Edits to an antibody Fv modelled against an archaeal oxidoreductase domain

The target's N-terminal methionine lay among the antibody's loops, at a site of short hydrophobic stretches and charged loops. The target was a pyruvate/ketoisovalerate oxidoreductase catalytic domain-containing protein from unclassified Candidatus Bathyarchaeota. Structures and binding effects all came from a model's assessment of the interface, and none was measured.

Target: MRLEVRIGGFGGQGVITMGHILGTAASLHLRLNAVMTESYGPEARGGACKTDIVVSDAAIDYPKTTRLDCLIAMNPDAYNSYIRDVREGGVVIFDSSLFEIEDKLSGIRYIGVEATKIAQGLGNPQVANVVMLGALSSAIGLFQMNALGSAVTERFPKTSVLNLKALKAGVEAAKRVKE

Starting Fv: VH: QVQLVQSGAEVKKPGSSVKVSCKASGGTSNKYIISWVRQAPGQGLEWMGWILIVSGTTNYAQKFQGRVIITADESSNTAYMELNSLKSEDTAVYYCAKVASRLRSGDRQESTHALDIWGQGTMVTVSS VL: DIVLTQTPLSLPVSLGDQASISCRSSQSLLESYGANEFHWYLQKPGQSPKLLIYKVSNRLSGVPDRFSGSGSGTDFTLKISRVEAEDLGVYFCSQTYLFLRTTFGAGTKLELK

Structure prediction before any mutation:
Amino acid sequence: MRLEVRIGGFGGQGVITMGHILGTAASLHLRLNAVMTESYGPEARGGACKTDIVVSDAAIDYPKTTRLDCLIAMNPDAYNSYIRDVREGGVVIFDSSLFEIEDKLSGIRYIGVEATKIAQGLGNPQVANVVMLGALSSAIGLFQMNALGSAVTERFPKTSVLNLKALKAGVEAAKRVKE
Amino acid sequence: QVQLVQSGAEVKKPGSSVKVSCKASGGTSNKYIISWVRQAPGQGLEWMGWILIVSGTTNYAQKFQGRVIITADESSNTAYMELNSLKSEDTAVYYCAKVASRLRSGDRQESTHALDIWGQGTMVTVSS
Amino acid sequence: DIVLTQTPLSLPVSLGDQASISCRSSQSLLESYGANEFHWYLQKPGQSPKLLIYKVSNRLSGVPDRFSGSGSGTDFTLKISRVEAEDLGVYFCSQTYLFLRTTFGAGTKLELK
Repeated sequence: MRLEVRIGGFGGQGVITMGHILGTAASLHLRLNAVMTESYGPEARGGACKTDIVVSDAAIDYPKTTRLDCLIAMNPDAYNSYIRDVREGGVVIFDSSLFEIEDKLSGIRYIGVEATKIAQGLGNPQVANVVMLGALSSAIGLFQMNALGSAVTERFPKTSVLNLKALKAGVEAAKRVKE
Repeated sequence: QVQLVQSGAEVKKPGSSVKVSCKASGGTSNKYIISWVRQAPGQGLEWMGWILIVSGTTNYAQKFQGRVIITADESSNTAYMELNSLKSEDTAVYYCAKVASRLRSGDRQESTHALDIWGQGTMVTVSS
Repeated sequence: DIVLTQTPLSLPVSLGDQASISCRSSQSLLESYGANEFHWYLQKPGQSPKLLIYKVSNRLSGVPDRFSGSGSGTDFTLKISRVEAEDLGVYFCSQTYLFLRTTFGAGTKLELK
């Protein structure tokens, strides 16, 4: 098996941190083969960024993404820039508290999660990225909550209770959309 | 080439439990993802869940949630499926099957989630 | 949950015939469940199922070129251009969605007239 996930957004939205958490969950807690790569848009600072995670049960001979199974779009620019890289049957997870997707493509599943609104309700808008990782856990069964939870608490040991709540909230929010 | 070898047939009484083993041998990986699939006599295939052997990570079919426990022993590359509170309707052949790593189609290799290698099956008979 | 409906349930043939087996999902696999992870298995009498075609149209290495898979959305088809004796058995369609669940059709028994 091979899964390809892209997280796209602006610098400051925790895109690279989400990539590190997901890569840690895959490599250390699922004990699969994983490669994480990051790139920035043409603006050197504060501009568009993305992180790609490739996961496999076999050796990863080609570490670059080819067709995404999942795109996590933190803003509309990330969606518009990367939607064409999502495979038929792939999934787009987006922060529906920040934007709506008007012209959804056929053959792609869309999961809108009000991640910023949920994070504000938890008392810290900065955990919206962890809410989105919870949505990923609901969308891709391989990324189980215990692996993501372990990776999140290792990254944020002082705020682990808040981040685990954010992760759980994302799982539940995504389940309601899928139904 | 990896092979999946399952434990032998079992006869059980209603209300009891069964635990079927599935050993992966002859391969070089320890990162197998094993699905459990059953087939009642004369019936089709029914997916029960999967396990990633190396981490013990599992996912269960909703129908079996609460009745099935899937476990693994990483050192022996063996998956186990335990089904509790057996009823006569649970009489079936129970298969383990491996999620493919990479498959060849002509000259191409691709990743897929298809079940490429199957065990021989384990008949479980539930009768009073 | 997705339900996969196979037709026919029984397909009597003569050797050398063309055969066509249909599988219909209860929901569009492209729009609701992302299912280019749609597969065909053959179970010969007394044997475990074996993978024939993965991801709609890809023949597994060693599968004869008389087998072809096609389809999208809700409708998928397995065709056998010239049935041979070794092709007899029960054919199952299957769908897997991102490690969340796997669904099988009820099977189509390919048998001699």

Numbering is sequential along each chain. The prefixes H: and L: mark the antibody's heavy and light chains, and residues without them are the target's. Each variant was built on and compared with the template, the best design so far.

(1) H:H113T/L:L98G/L:L100P altered both CDR3 loops. H:H113 had grazed M1, R2 and L3, while L:L98 lay against I140 and L:L100 against G141. Predicted affinity fell. L:G98 kept the backbone hydrogen bond to G141, but the other contacts at these positions vanished, suggesting a cost in hydrophobic packing.

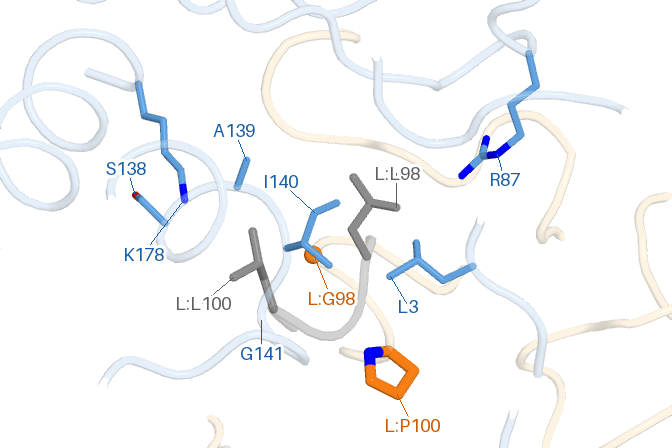
L:L98G/L:L100P near I140 and G141, with old side chains gray, new ones orange and target residues blue. Dashes in these pictures mark polar contacts in a single prediction; the text counts only contacts that most of the models share.

(2) In H:S101M/L:E31S/L:S32Q, the heavy-chain serine had hydrogen-bonded to M1 and D57, L:E31 had brushed G107 and R109, and L:S32 had no stable contact. The variant ranked far lower, and could not be placed reliably. Methionine cannot replace a hydroxyl's bond to D57, which may have contributed.

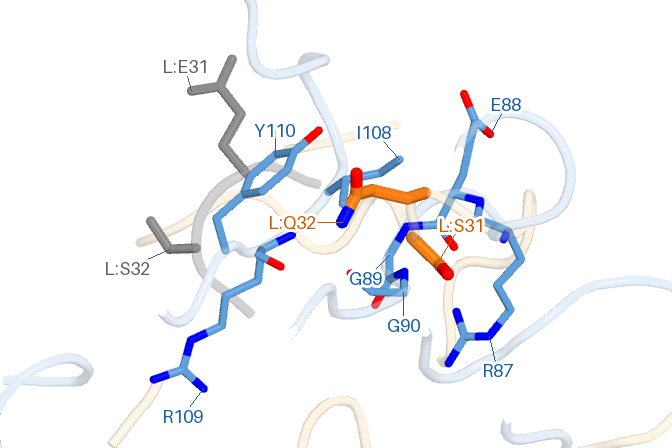
L:E31S/L:S32Q near E88, G89 and R109, overlaid on the template's pose.

(3) L:L30S/L:E31Q replaced a CDR-L1 leucine that rested on E88 and G107 and backbone-bonded to I108, along with the neighboring glutamate. Predicted affinity rose, and this became the template. Both new residues made only glancing contacts, but L:Y33 now met G90, and H:R102 no longer sat near the like-charged R2. Relief of that repulsion may have helped.

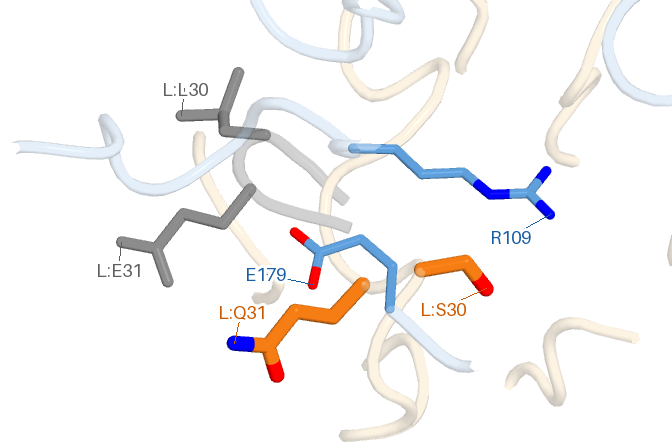
L:L30S/L:E31Q near R109 and E179, with the earlier binder overlaid on the new pose.

(4) H:L52N/L:Y33E put polar residues where a CDR-H2 leucine had covered L30 and L32 and the tyrosine had met G90. Predicted affinity dropped sharply. No dependable pose emerged, and asparagine was probably a poor partner for the target's leucines.

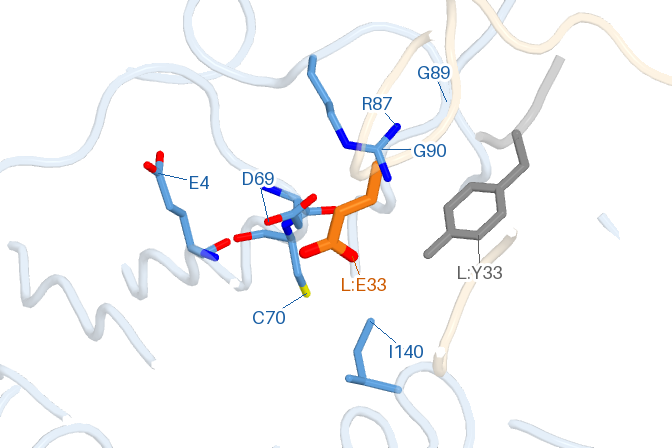
L:Y33E near D69, G89 and G90, overlaid on the template's pose.

(5) H:T57W/L:S32Y introduced aromatic rings at H:T57, which lay against L30 and Q144, and L:S32, which skimmed G89. This variant ranked far lower. Its placement was uncertain, possibly because one or both rings lacked room.

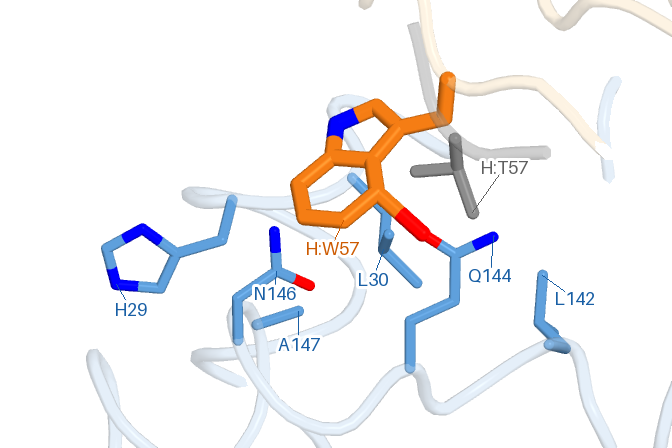
H:T57W near H29, L30 and Q144.

(6) H:S111Q/L:G34Q lengthened residues that had lightly touched R2 and R87/G89, respectively. The pair ranked lower. H:Q111 settled against R2, but L:Q34 found no partner and L:Y33 left G90, so CDR-L1 may have depended on glycine's flexibility.

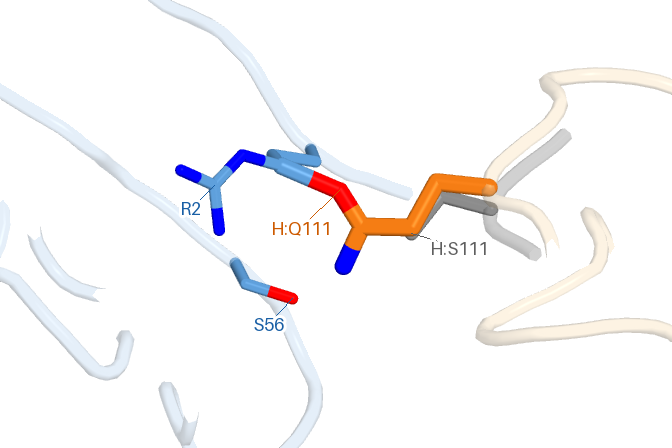
H:S111Q beside R2 and S56.

(7) H:I33Y/L:Y33F changed the side chains resting on M1 and G90, respectively. A large fall in predicted affinity followed, with no trustworthy pose. Crowding at M1 was plausible, although the lost light-chain hydroxyl could also have mattered.

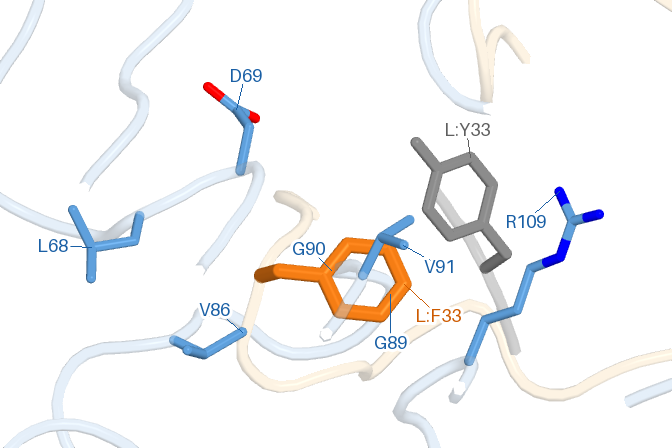
L:Y33F near D69, G90 and V91, overlaid on the template's pose.

(8) H:S55G/L:Y33W removed a serine side chain lying on L30 and enlarged the ring at G90. The variant ranked lower. The tryptophan reached L3, D69, G90, V91 and I140 and bonded to the D69 backbone. However, H:G55 only brushed R31, H:V54 lost its backbone bond to R31, and L:F99 left I140. These losses apparently outweighed the added packing.

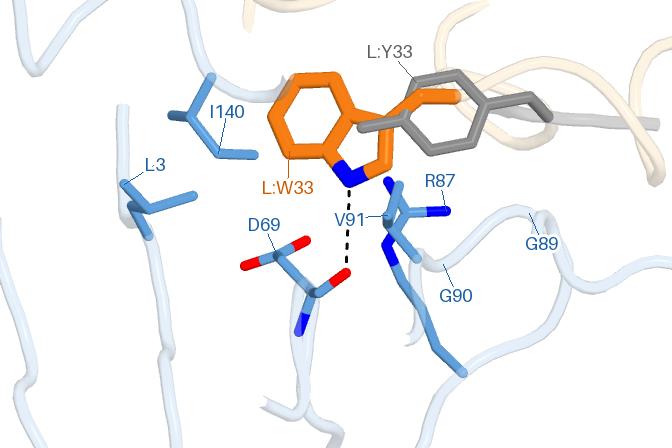
L:Y33W among L3, D69, G90, V91 and I140.

(9) In H:V54D/L:S32H/L:F99A, the valine had packed against and backbone-bonded to R31, the serine had skimmed G89, and the phenylalanine had contacted M1, L3, I140 and L142. Predicted affinity fell steeply. The complex could not be modelled with confidence, perhaps because alanine left that hydrophobic patch uncovered.

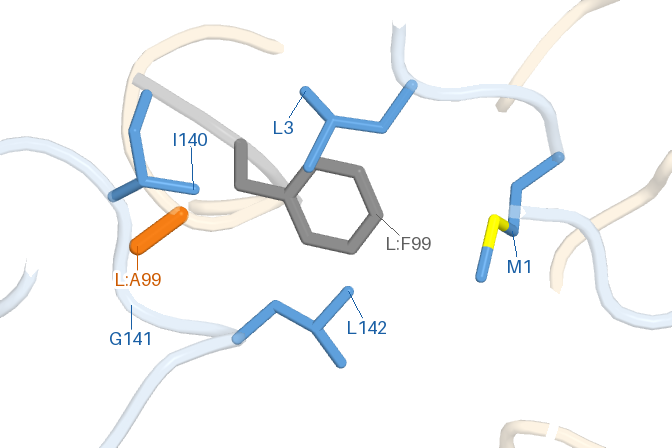
L:F99A near M1, L3, I140 and L142, overlaid on the template's pose.

(10) H:R102P/L:L100R replaced an arginine salt-bridged to D61 and a leucine that by now had no lasting contact. The variant ranked higher and was carried forward. H:P102 nestled against M1 and A58, H:R108 reached T66, and H:S111 packed against R2. Proline may have stiffened CDR-H3 in a useful shape, offsetting the lost salt bridge, the lost H:H113 and L:Y33 packing, and the proximity of L:R100 to the like-charged K178.

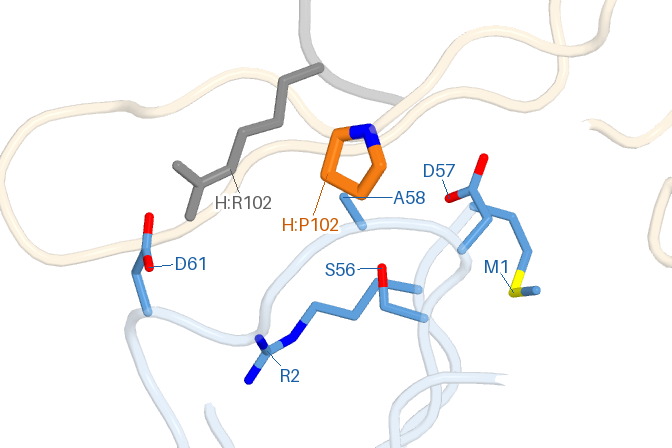
H:R102P near M1, A58 and D61.

(11) H:S29N/L:N36Q extended residues that had just reached D57 and E88, respectively. Predicted affinity was essentially unchanged, and the template was retained. H:N29 bonded to the D57 backbone while L:Q36 still grazed E88. An exposed hydrogen bond may gain little over one to water.

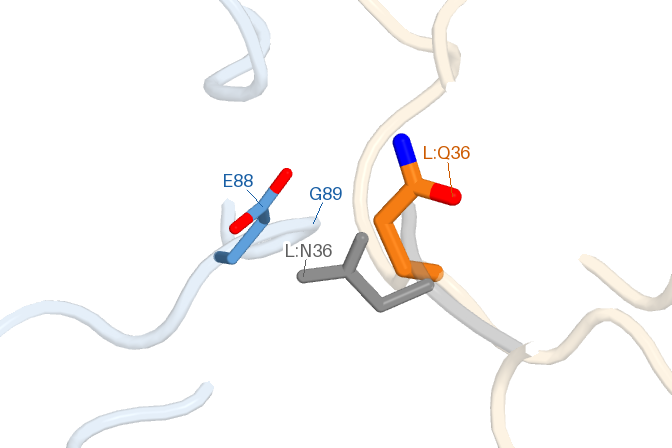
L:N36Q near E88 and G89, with the earlier binder overlaid on the new pose.

(12) H:S111G/L:N36Q paired the same light-chain edit, beside E88, with removal of the side chain resting on R2. It ranked lower. H:G111 kept only a faint contact with R2, and L:Q36 gained nothing that might have compensated.

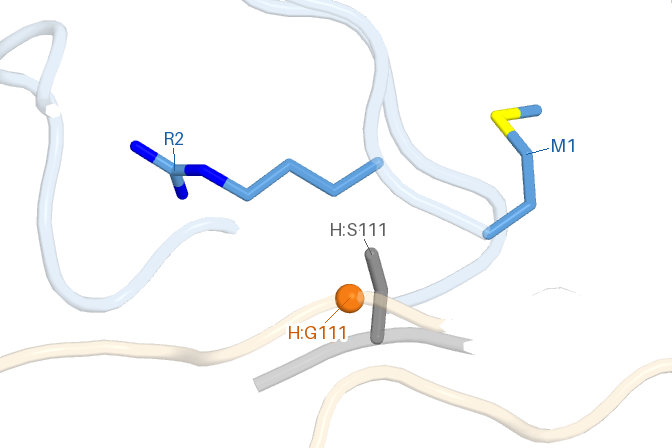
H:S111G beside M1 and R2.

(13) H:L52M/H:R108L/L:F99Y altered the partners of L30/L32, T66 and M1/L3/L142, respectively. The variant ranked much lower, without a credible pose. The hydrophobic contacts may have been sensitive to shape or to an added hydroxyl, but no single edit could be blamed.

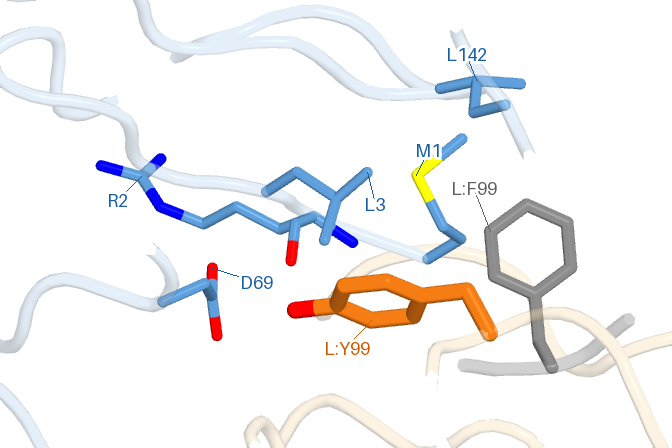
L:F99Y near M1, L3 and L142, overlaid on the template's pose.

(14) H:S111G/L:N36Q/L:V56T repeated the edits of variant 12, at R2 and E88, and also replaced a CDR-L2 valine with no persistent target contact. Predicted affinity rose, and all three edits entered the template. L:Q36 now bonded to R87 through its backbone, and L:E37 formed a salt bridge with R87. L:T56, the only difference from variant 12, stayed off the target, so it presumably acted indirectly, perhaps by repositioning CDR-L1.

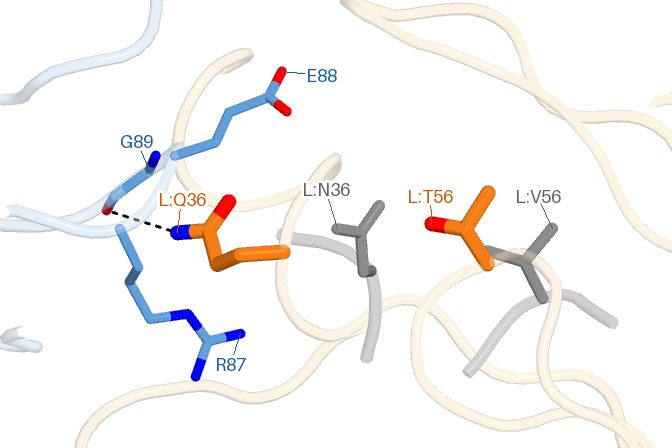
L:N36Q/L:V56T near R87, E88 and G89.

(15) L:S32F/L:L98T changed a serine now grazing R109 and the leucine that covered I140 and backbone-bonded to G141. Predicted affinity fell heavily, and the pose was unreliable. As with glycine earlier, a smaller residue at L:98 probably covered I140 poorly, although the new ring could also have interfered.

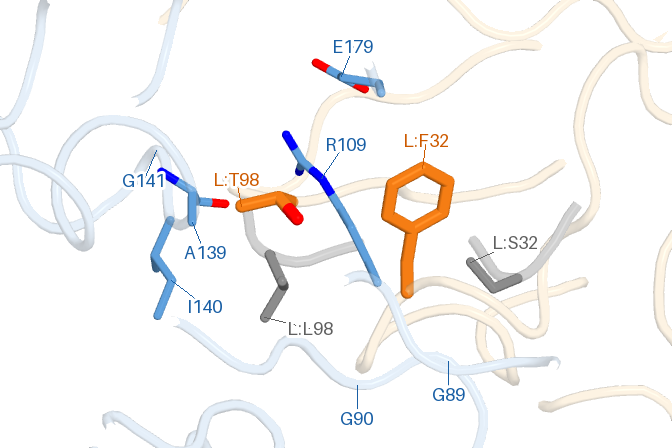
L:S32F/L:L98T near R109, I140 and G141, overlaid on the template's pose.

(16) H:L52V/L:A35R shortened the leucine on L30 and L32 and placed a charge at a position without regular target contact. This ranked far lower. The pose shifted, H:V52 scarcely reached L30, L:R35 found no partner, and H:Q109 lost its packing on D61. Together with the asparagine and methionine variants, this suggested a need for leucine's particular shape.

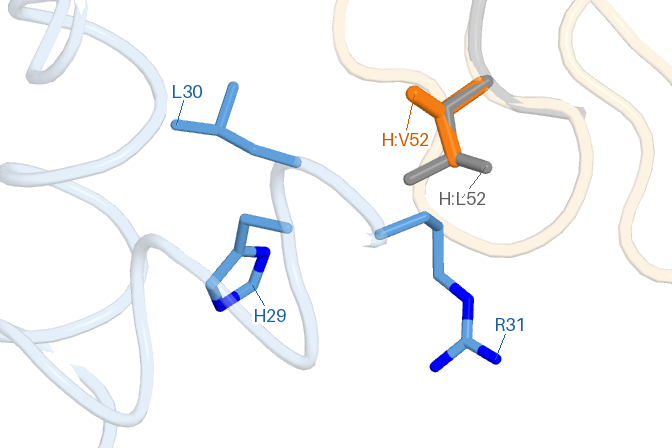
H:L52V near L30 and R31, with the earlier binder overlaid on the new pose.

(17) In H:I33V/H:R108S/L:S30R, the isoleucine had brushed M1, the arginine had lain along Y62 and T66, and the serine had no settled contact. Predicted affinity declined greatly, with no convincing pose. Like leucine before it, serine at H:108 may have lacked the reach that arginine supplied.

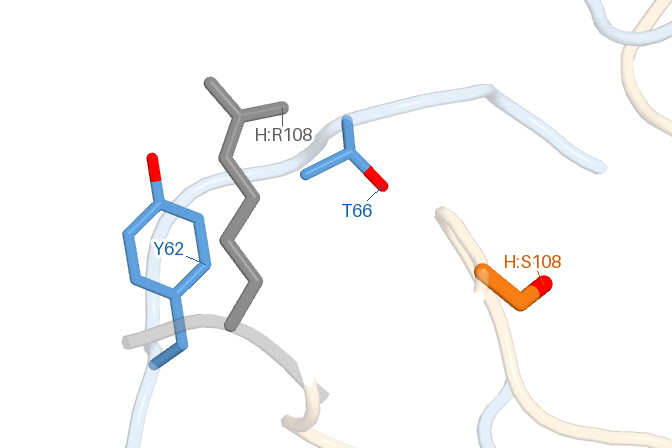
H:R108S near Y62 and T66, overlaid on the template's pose.

Variant 14 was the best design overall and ranked far above the start, with a confidently predicted interface. It carried H:R102P/H:S111G/L:L30S/L:E31Q/L:N36Q/L:V56T/L:L100R.

Final Fv: VH: QVQLVQSGAEVKKPGSSVKVSCKASGGTSNKYIISWVRQAPGQGLEWMGWILIVSGTTNYAQKFQGRVIITADESSNTAYMELNSLKSEDTAVYYCAKVASPLRSGDRQEGTHALDIWGQGTMVTVSS VL: DIVLTQTPLSLPVSLGDQASISCRSSQSLSQSYGAQEFHWYLQKPGQSPKLLIYKTSNRLSGVPDRFSGSGSGTDFTLKISRVEAEDLGVYFCSQTYLFRRTTFGAGTKLELK

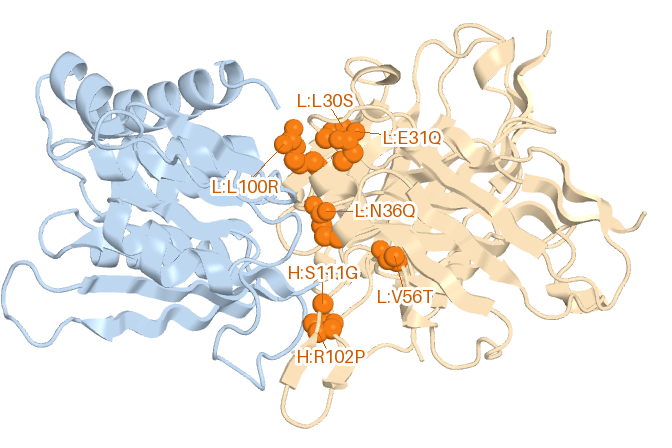
The final complex, with the target pale blue, the binder pale orange and side chains differing from the start as orange spheres.

The predictions favored keeping hydrophobic side chains of closely matched shape: H:L52 on L30 and L32, H:W50 and L:F99 on L142, L:F99 and H:P102 on M1, and L:L98 on I140. Backbone hydrogen bonds to M1, R31, G141 and Q144 surrounded these contacts. In the best model, a small hydroxyl at H:101 served D57, long polar side chains at H:108 and H:109 met the target's A59–T66 loop, and opposite charges paired H:E74 with R31, H:R104 with D61, L:E37 with R87 and L:R100 with E179.

The predictions disfavored replacing H:I33, H:L52, H:R108, L:Y33, L:L98 or L:F99, enlarging L:S32, and adding bulk at H:S101 or H:T57. Because edits were always combined, these cautions remain inferences. Extra contacts alone did not reliably raise predicted affinity, and the gains came from edits around the edges of a preserved hydrophobic interface.